# Substitutions in a nanobody against bacterial dihydrofolate reductase

Target, bacterial dihydrofolate reductase: MISIVAAMDPNCLIGRNHSMPWSCPADLAHFRQLTLHHHLLMGRRTYEHLPKPLDQRVLHIASRTPLQDSHIQSCTDADALLQEWKVKEETLYVCGGAMIYACALPYADELWITEIEQTYEEDTWFPAFDKGAFLVVSKEQKEGCIVIHYRKR

Starting nanobody, numbered sequentially: EVQLVESGGGLVQPGGSLTLSCAASGFTFSDTDLAWYRQAPGKKRELVAGIDTDGYLLYADSVKGRFTISRDNAKNSVYLQMNSLRAEDTAVYYCAALFAIPRYLILYIYWGQGTLVTVSS

Modelled complex:
Amino acid sequence: MISIVAAMDPNCLIGRNHSMPWSCPADLAHFRQLTLHHHLLMGRRTYEHLPKPLDQRVLHIASRTPLQDSHIQSCTDADALLQEWKVKEETLYVCGGAMIYACALPYADELWITEIEQTYEEDTWFPAFDKGAFLVVSKEQKEGCIVIHYRKR
Amino acid sequence: EVQLVESGGGLVQPGGSLTLSCAASGFTFSDTDLAWYRQAPGKKRELVAGIDTDGYLLYADSVKGRFTISRDNAKNSVYLQMNSLRAEDTAVYYCAALFAIPRYLILYIYWGQGTLVTVSS
Repeated sequence: MISIVAAMDPNCLIGRNHSMPWSCPADLAHFRQLTLHHHLLMGRRTYEHLPKPLDQRVLHIASRTPLQDSHIQSCTDADALLQEWKVKEETLYVCGGAMIYACALPYADELWITEIEQTYEEDTWFPAFDKGAFLVVSKEQKEGCIVIHYRKR
Repeated sequence: EVQLVESGGGLVQPGGSLTLSCAASGFTFSDTDLAWYRQAPGKKRELVAGIDTDGYLLYADSVKGRFTISRDNAKNSVYLQMNSLRAEDTAVYYCAALFAIPRYLILYIYWGQGTLVTVSS
């Protein structure tokens, strides 16, 4: 099962602001609770910019050159990994970056989207996924964010 | 303003080859992931190949071993070498710039205008 986990800021969508220096403790707690003891797929840049090590998870890091890090598994073919996990009962959580999200979207069974601030849908330039292909399963208000769970129709 | 301009499409016989080019401007090319997508008539646009800033390569199964993506940061250009072309490769091919902010991401995709590739006898 393939599950995409991402956070969104409506102002980044509008202004093309590629810098997000703030943190949301509720989103970080949600991410940990969701992914703990599971397999994660992310790109090398995303892994290298993590604010804290991700313990108690199996990290598959998409990289051309294997990282010298005994705590991760190198992945040289993200599409093959996604195909393998698509048919499993176990969940592979996909955690970015841009090319990894783009690769994973056709396989996604569900999305976990954290909206940091109220979303202004009229201001969205390029939605990351076709919302018509997914059903909203839940919306959960947390301190400073809303977590939206989408499931493939 | 982000601009992506594809070229190199055309009519080719099965088994032939084409090289697609994409000239990019309006963003920091060397910091941006790039991809080729294609859309056949009546089908959804699909990812064909991707290349990140570190040279990590990704290919759809249908093109592995036949297509090669590359980038030239000095020329702000991305290329798709297509070999052993088949009728099912007939599509409009789009250059794409993929933007992501670490850990707070919805994927942004900027598209070129597309270039038509027709594979026919």

All structures and binding effects here are computed predictions, not measurements.

## D33F, D52E and F99Y

The D33F/D52E/F99Y variant is expected to bind far more weakly than the starting design, which remains the incumbent. Binder Asp33 and Asp52 originally rest against target Met99, with Asp33 hydrogen-bonding to its backbone. Phenylalanine cannot make that bond, a possible cause, but the variant has no reliable pose to check.

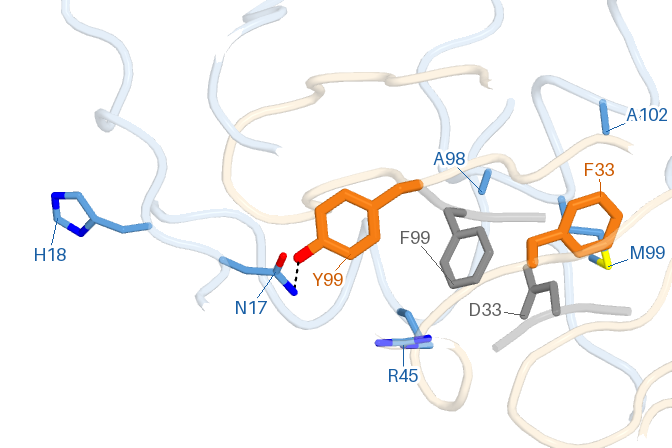
D33F and F99Y near target Ala98 and Met99, with old side chains gray, new ones orange and target residues blue. The close-ups each come from a single predicted structure, whose polar contacts are dashed; a bond that most other predictions lack is treated as absent in the text.

## D54N, Y56L and L107Y

The predicted effect of D54N, Y56L and L107Y is unfavorable for binding. In the incumbent, CDR2 Tyr56 covers target Ala62, Ser63, Arg64, Thr76 and Met99 and hydrogen-bonds to the Ala78 backbone. Leucine lacks its ring and hydroxyl, while binder Tyr107 might crowd target Ala98 and Tyr101. The uncertain pose leaves both explanations open.

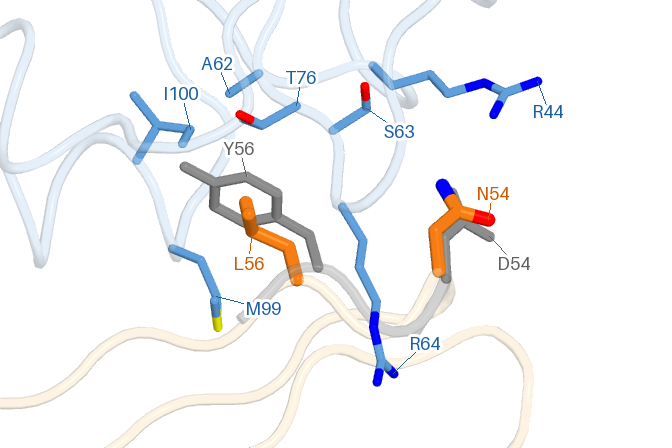
Y56L and D54N near target Ala62, Arg64 and Thr76.

## L105G and Y108E

Computed affinity following L105G and Y108E turns out far lower. In the incumbent's CDR3, Leu105 touches target Tyr101 and shares a backbone hydrogen bond with target Ala7, while Tyr108 bonds to the target backbone at Cys12 and Leu13. Glycine may loosen the loop, though the variant cannot be placed with confidence.

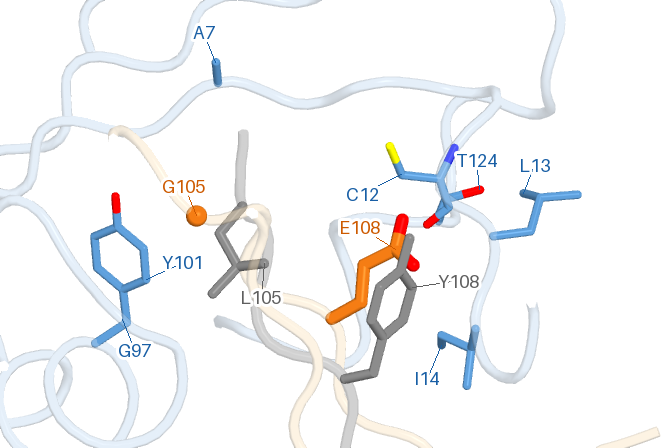
L105G and Y108E near target Ala7, Cys12 and Tyr101.

## Y56E, Y108R and Y110K

The binder bearing Y56E, Y108R and Y110K is predicted to engage the target less tightly than the incumbent does. Three hydrogen-bonding binder tyrosines, including Tyr110 against target Arg16, give way to flexible charged residues. Lost aromatic surface may matter, but no dependable pose emerges.

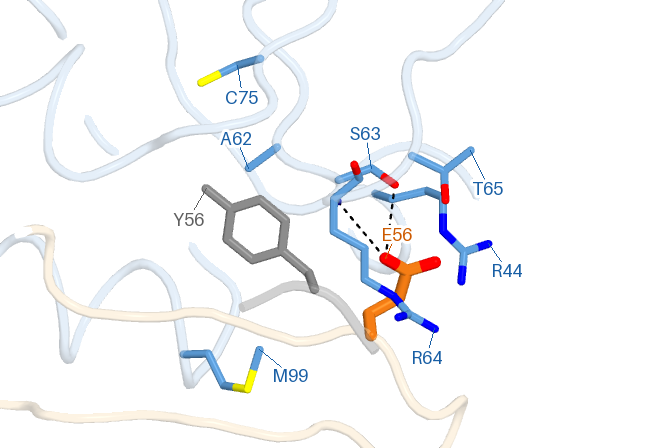
Y56E near target Ala62, Ser63 and Arg64.

## P102R and Y108E

The P102R/Y108E variant is expected to bind more strongly and becomes the incumbent. Binder Arg102 only grazes target Cys12, and Glu108 gives up the tyrosine's hydrogen bonds. Elsewhere, binder Tyr56 gains bonds to the backbone of target Thr76 and Asp77. The local contacts do not explain the gain. Since Y108E is tolerated here, L105G is the likelier cause of the earlier loss.

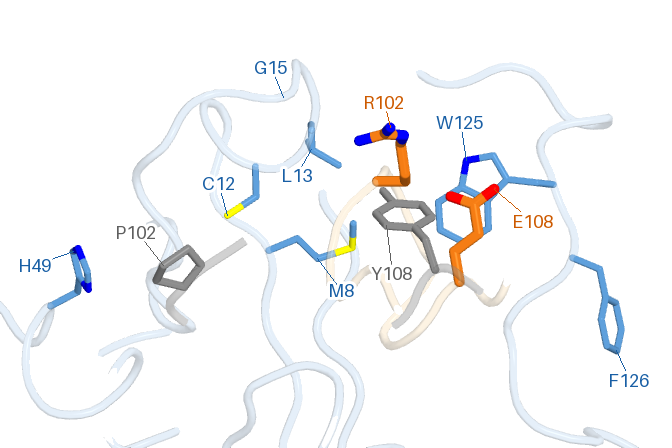
Y108E and P102R near target Cys12, Leu13 and His49.

## I51L, F99M and R103F

The modelled effect of I51L, F99M and R103F is strongly unfavorable. Binder Phe103 reaches target Trp22, Phe31, Thr46 and Leu50, whereas arginine had no stable partner. However, binder Asp33 loses its bond to target Met99, and binder Tyr56 loses its two new ones. The added hydrophobic contact may come at their expense.

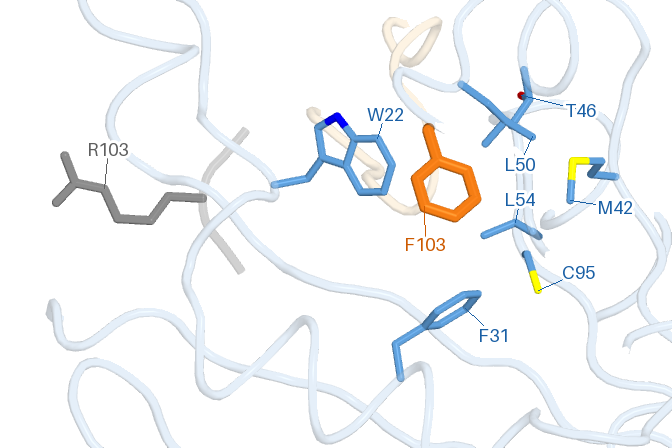
R103F near target Trp22, Phe31 and Leu50, with the old binder overlaid on the new pose.

## A100I and R103S

Predicted affinity following A100I and R103S turns out lower. Binder Ile100 extends alanine's contact with target Ala98 to Gly97 and Tyr101, and binder Ser103 bonds to the backbone of target Trp22. Binder Tyr56 again loses its bonds to target Thr76 and Asp77, which may outweigh those additions.

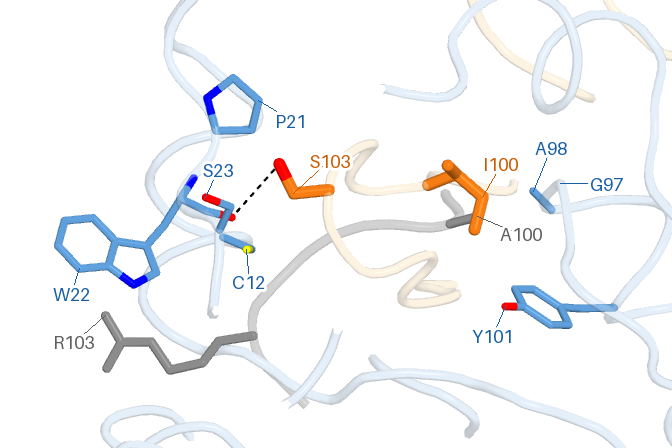
R103S and A100I near target Trp22, Ala98 and Tyr101, with the old binder overlaid on the new pose.

## Y59H and R103H

The binder bearing Y59H and R103H is modelled to hold the target less tightly than the incumbent does. Its His59 loses tyrosine's faint contact with target Asp79, and its His103 merely brushes target His49. The pose moves and binder Tyr56 loses its bond to target Asp77, apparently without compensation.

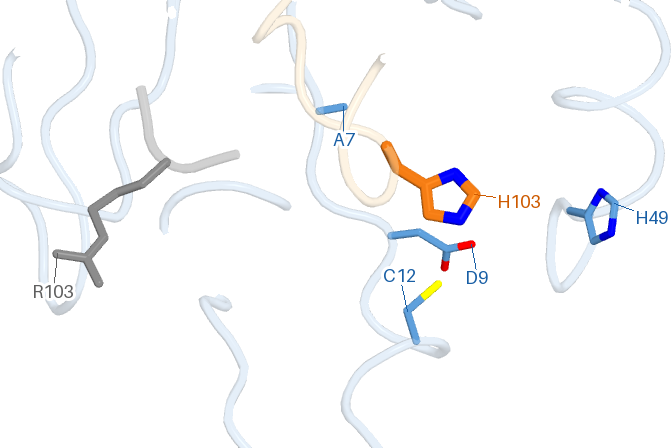
R103H near target Cys12 and His49, with the old binder overlaid on the new pose.

## D33I and Y104F

The D33I/Y104F variant is expected to bind far more weakly than the incumbent, and its placement is unreliable. Binder Tyr104 only skims target Met8 beforehand, whereas binder Asp33 bonds to the backbone of target Met99. A second large loss with a hydrophobic residue at 33 suggests that this bond matters, although neither variant isolates it.

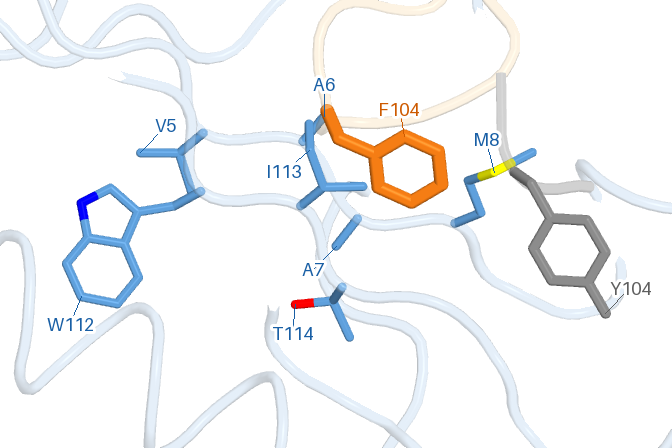
Y104F near target Ala7, Met8 and Ile113, with the variant overlaid on the earlier pose.

## L107R

The predicted effect of L107R alone is strongly unfavorable. Binder Leu107 sits among target Ala98, Ala102 and Ala128, and arginine yields no trustworthy pose. These alanines offer a charged side chain no partner, so the site probably needs a nonpolar residue.

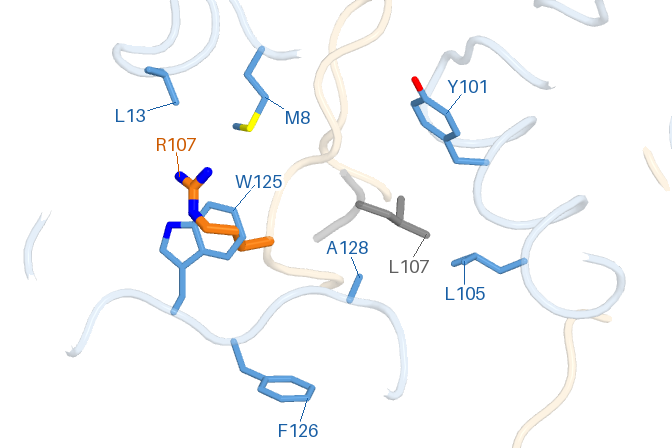
L107R near target Tyr101 and Ala128, with the variant overlaid on the earlier pose.

## T53V and A100I

Computed affinity following T53V and A100I turns out higher, making this variant the incumbent. Binder Val53 leans on target Arg45, which threonine hardly reached, and binder Ile100 adds target Tyr101 to its Ala98 contact. Fuller packing plausibly helps. A100I also appeared in a losing variant, so its companion substitution seems to matter.

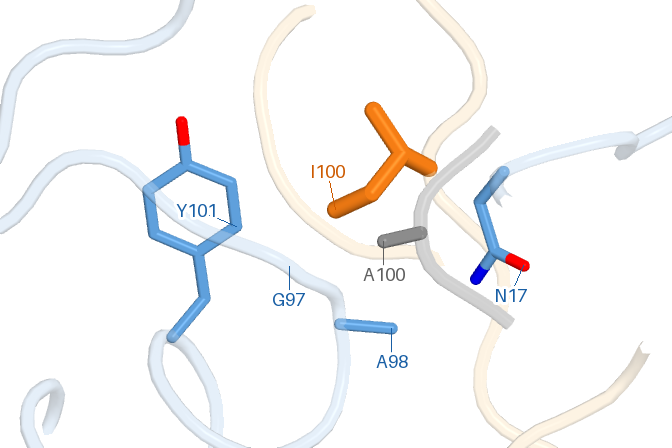
A100I near target Gly97, Ala98 and Tyr101.

## Y56L and L105I

The binder bearing Y56L and L105I is predicted to engage less tightly than the incumbent. Its Leu56 still meets target Ala62, Ser63 and Met99, but drops tyrosine's packing and hydrogen bonds at target Thr76 and Ala78. Binder Ile105 loses leucine's contact with target Thr114, and the pose moves. Either loss could contribute, and two new framework salt bridges do not rescue the variant.

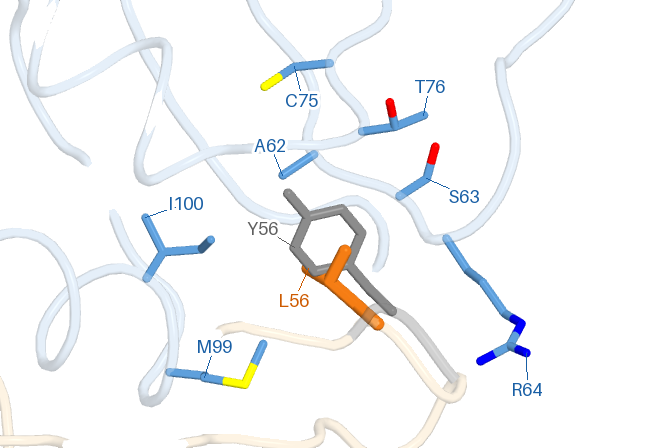
Y56L near target Ala62, Thr76 and Met99.

## D52W, F99L and R103K

The D52W/F99L/R103K variant is expected to bind far more weakly than the incumbent. Beforehand, binder Asp52, Phe99 and Arg103 touch target Met99, Gly15 and Trp125, respectively. Tryptophan may be too bulky beside target Met99, but without a credible pose this is conjecture.

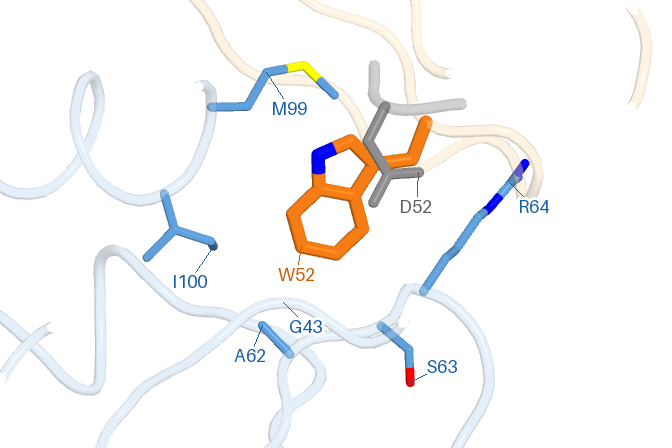
D52W near target Ala62, Arg64 and Met99.

## I106F

The computed effect of I106F is favorable, and the variant becomes the incumbent. Binder Phe106 keeps isoleucine's contacts with target Ile113 and Phe129 and adds Ile4, Ala6, Tyr101 and Pro127. The gain belongs to this single substitution, probably because the ring fills a hydrophobic pocket more completely.

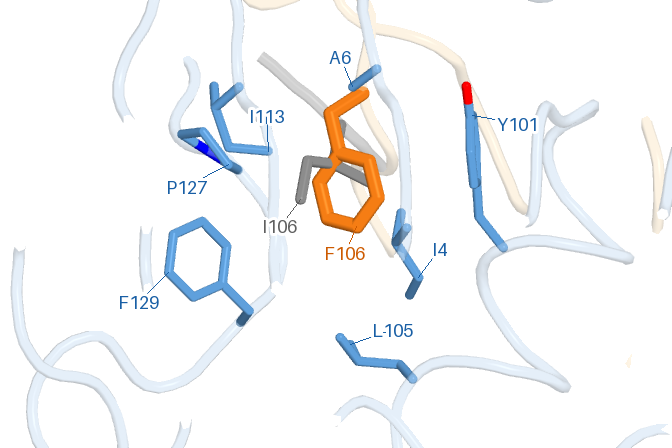
I106F near target Ile4, Tyr101, Ile113 and Phe129.

## I101G, L105Y and F106L

Predicted affinity following I101G, L105Y and F106L is about unchanged, so the incumbent stays. Binder Gly101 gives up packing on target Trp125, Phe126 and Pro127, and binder Leu106 retains only part of the pocket. Binder Tyr105 newly reaches target Met20, which may help offset these losses.

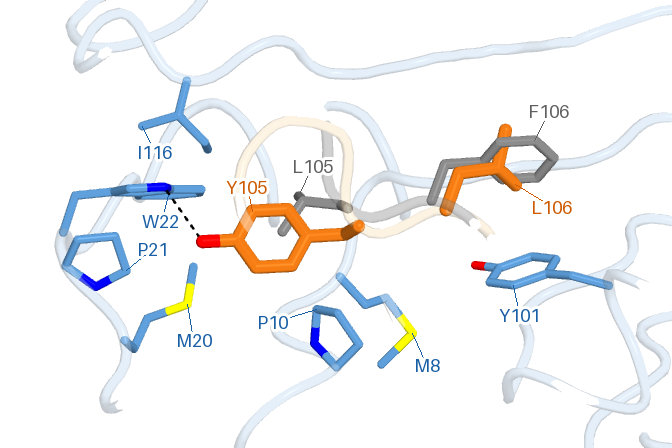
L105Y and F106L near target Met20, Tyr101 and Ile116.

## D52N, V53T and Y104T

The binder bearing D52N, V53T and Y104T is modelled to engage about as tightly as the incumbent, which is retained. Its Asn52 preserves contact with target Met99, suggesting that the charge is dispensable, and its Thr53 grazes target Arg45 as valine does in this comparison. Binder Thr104 keeps target Ile113 while trading Glu115 and Pro127 for Trp125.

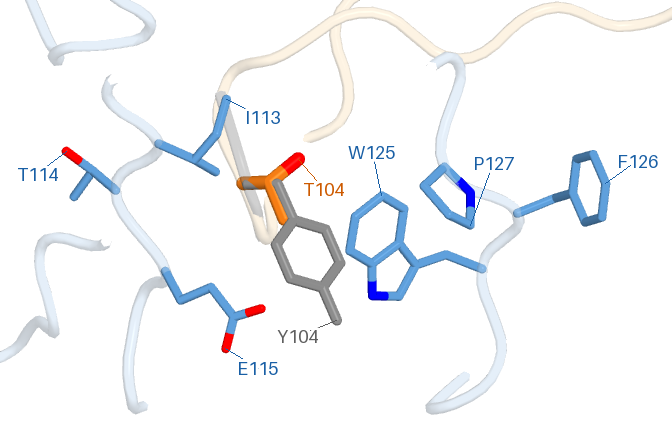
Y104T near target Ile113, Glu115 and Trp125.

## G55D, I101S and Y104T

The G55D/I101S/Y104T variant is expected to bind more strongly and becomes the incumbent. Binder Thr104 again meets target Ile113 and Trp125, but binder Ser101 sheds packing and binder Arg103 loses salt bridges to target Glu115 and Asp123. Binder Asp55 might attract target Arg64, though they scarcely touch. The contacts leave this gain unexplained.

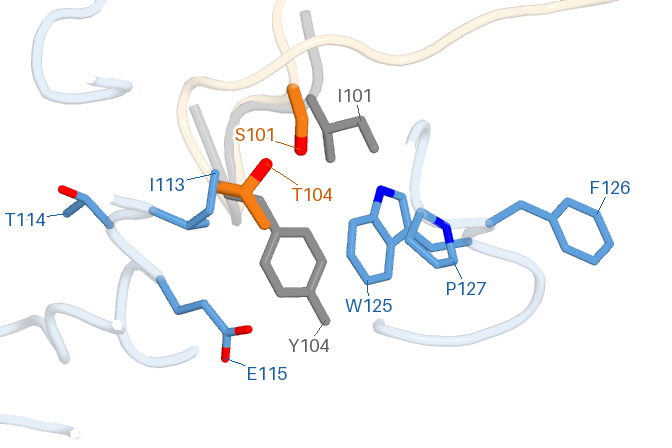
Y104T and I101S near target Ile113, Trp125 and Pro127.

## F106P

The predicted effect of F106P is unfavorable. Binder Pro106 vacates the hydrophobic pocket and only brushes target Met8. The pose moves, and binder Arg103 loses its backbone bond to target Ile116. Proline probably both underfills the pocket and distorts the loop.

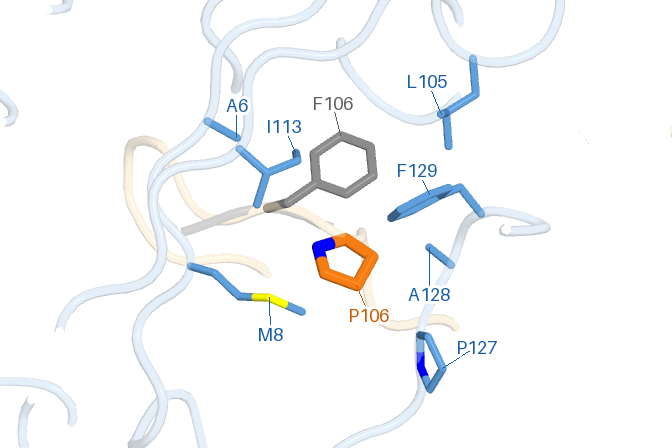
F106P near target Ala6, Ile113 and Phe129.

## What the target wants from a binder

The best design carries T53V, G55D, A100I, I101S, P102R, Y104T, I106F and Y108E. It has a confidently modelled interface and is predicted to bind far better than the start.

Final sequence: EVQLVESGGGLVQPGGSLTLSCAASGFTFSDTDLAWYRQAPGKKRELVAGIDVDDYLLYADSVKGRFTISRDNAKNSVYLQMNSLRAEDTAVYYCAALFISRRTLFLEIYWGQGTLVTVSS

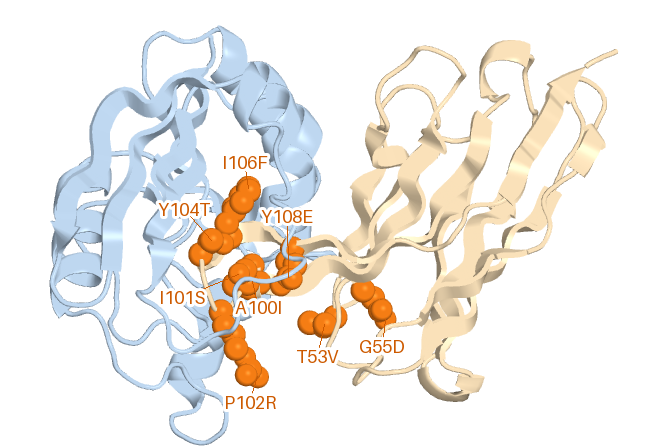
The final complex, with the target pale blue, the binder pale orange and side chains that differ from the start as orange spheres.

The predictions favor a hydrophobic CDR3 face. Binder Phe106 fills the pocket around target Ile113 and Phe129, and binder Leu107 covers target Ala98, Tyr101, Ala102 and Ala128. Single substitutions support both choices. Binder Ile100 and Leu105 add packing, on less direct evidence.

Around target Met99, they favor keeping binder Asp33 and Tyr56, whose side chains hydrogen-bond to the target backbone, and a compact aspartate or asparagine at 52. Binder positions 101 and 104 accept small polar residues.

The predictions argue against arginine at binder position 107 and proline at 106 and, more tentatively, against hydrophobic residues at 33, bulk at 52, glycine at 105 and replacing Tyr56 or Arg103.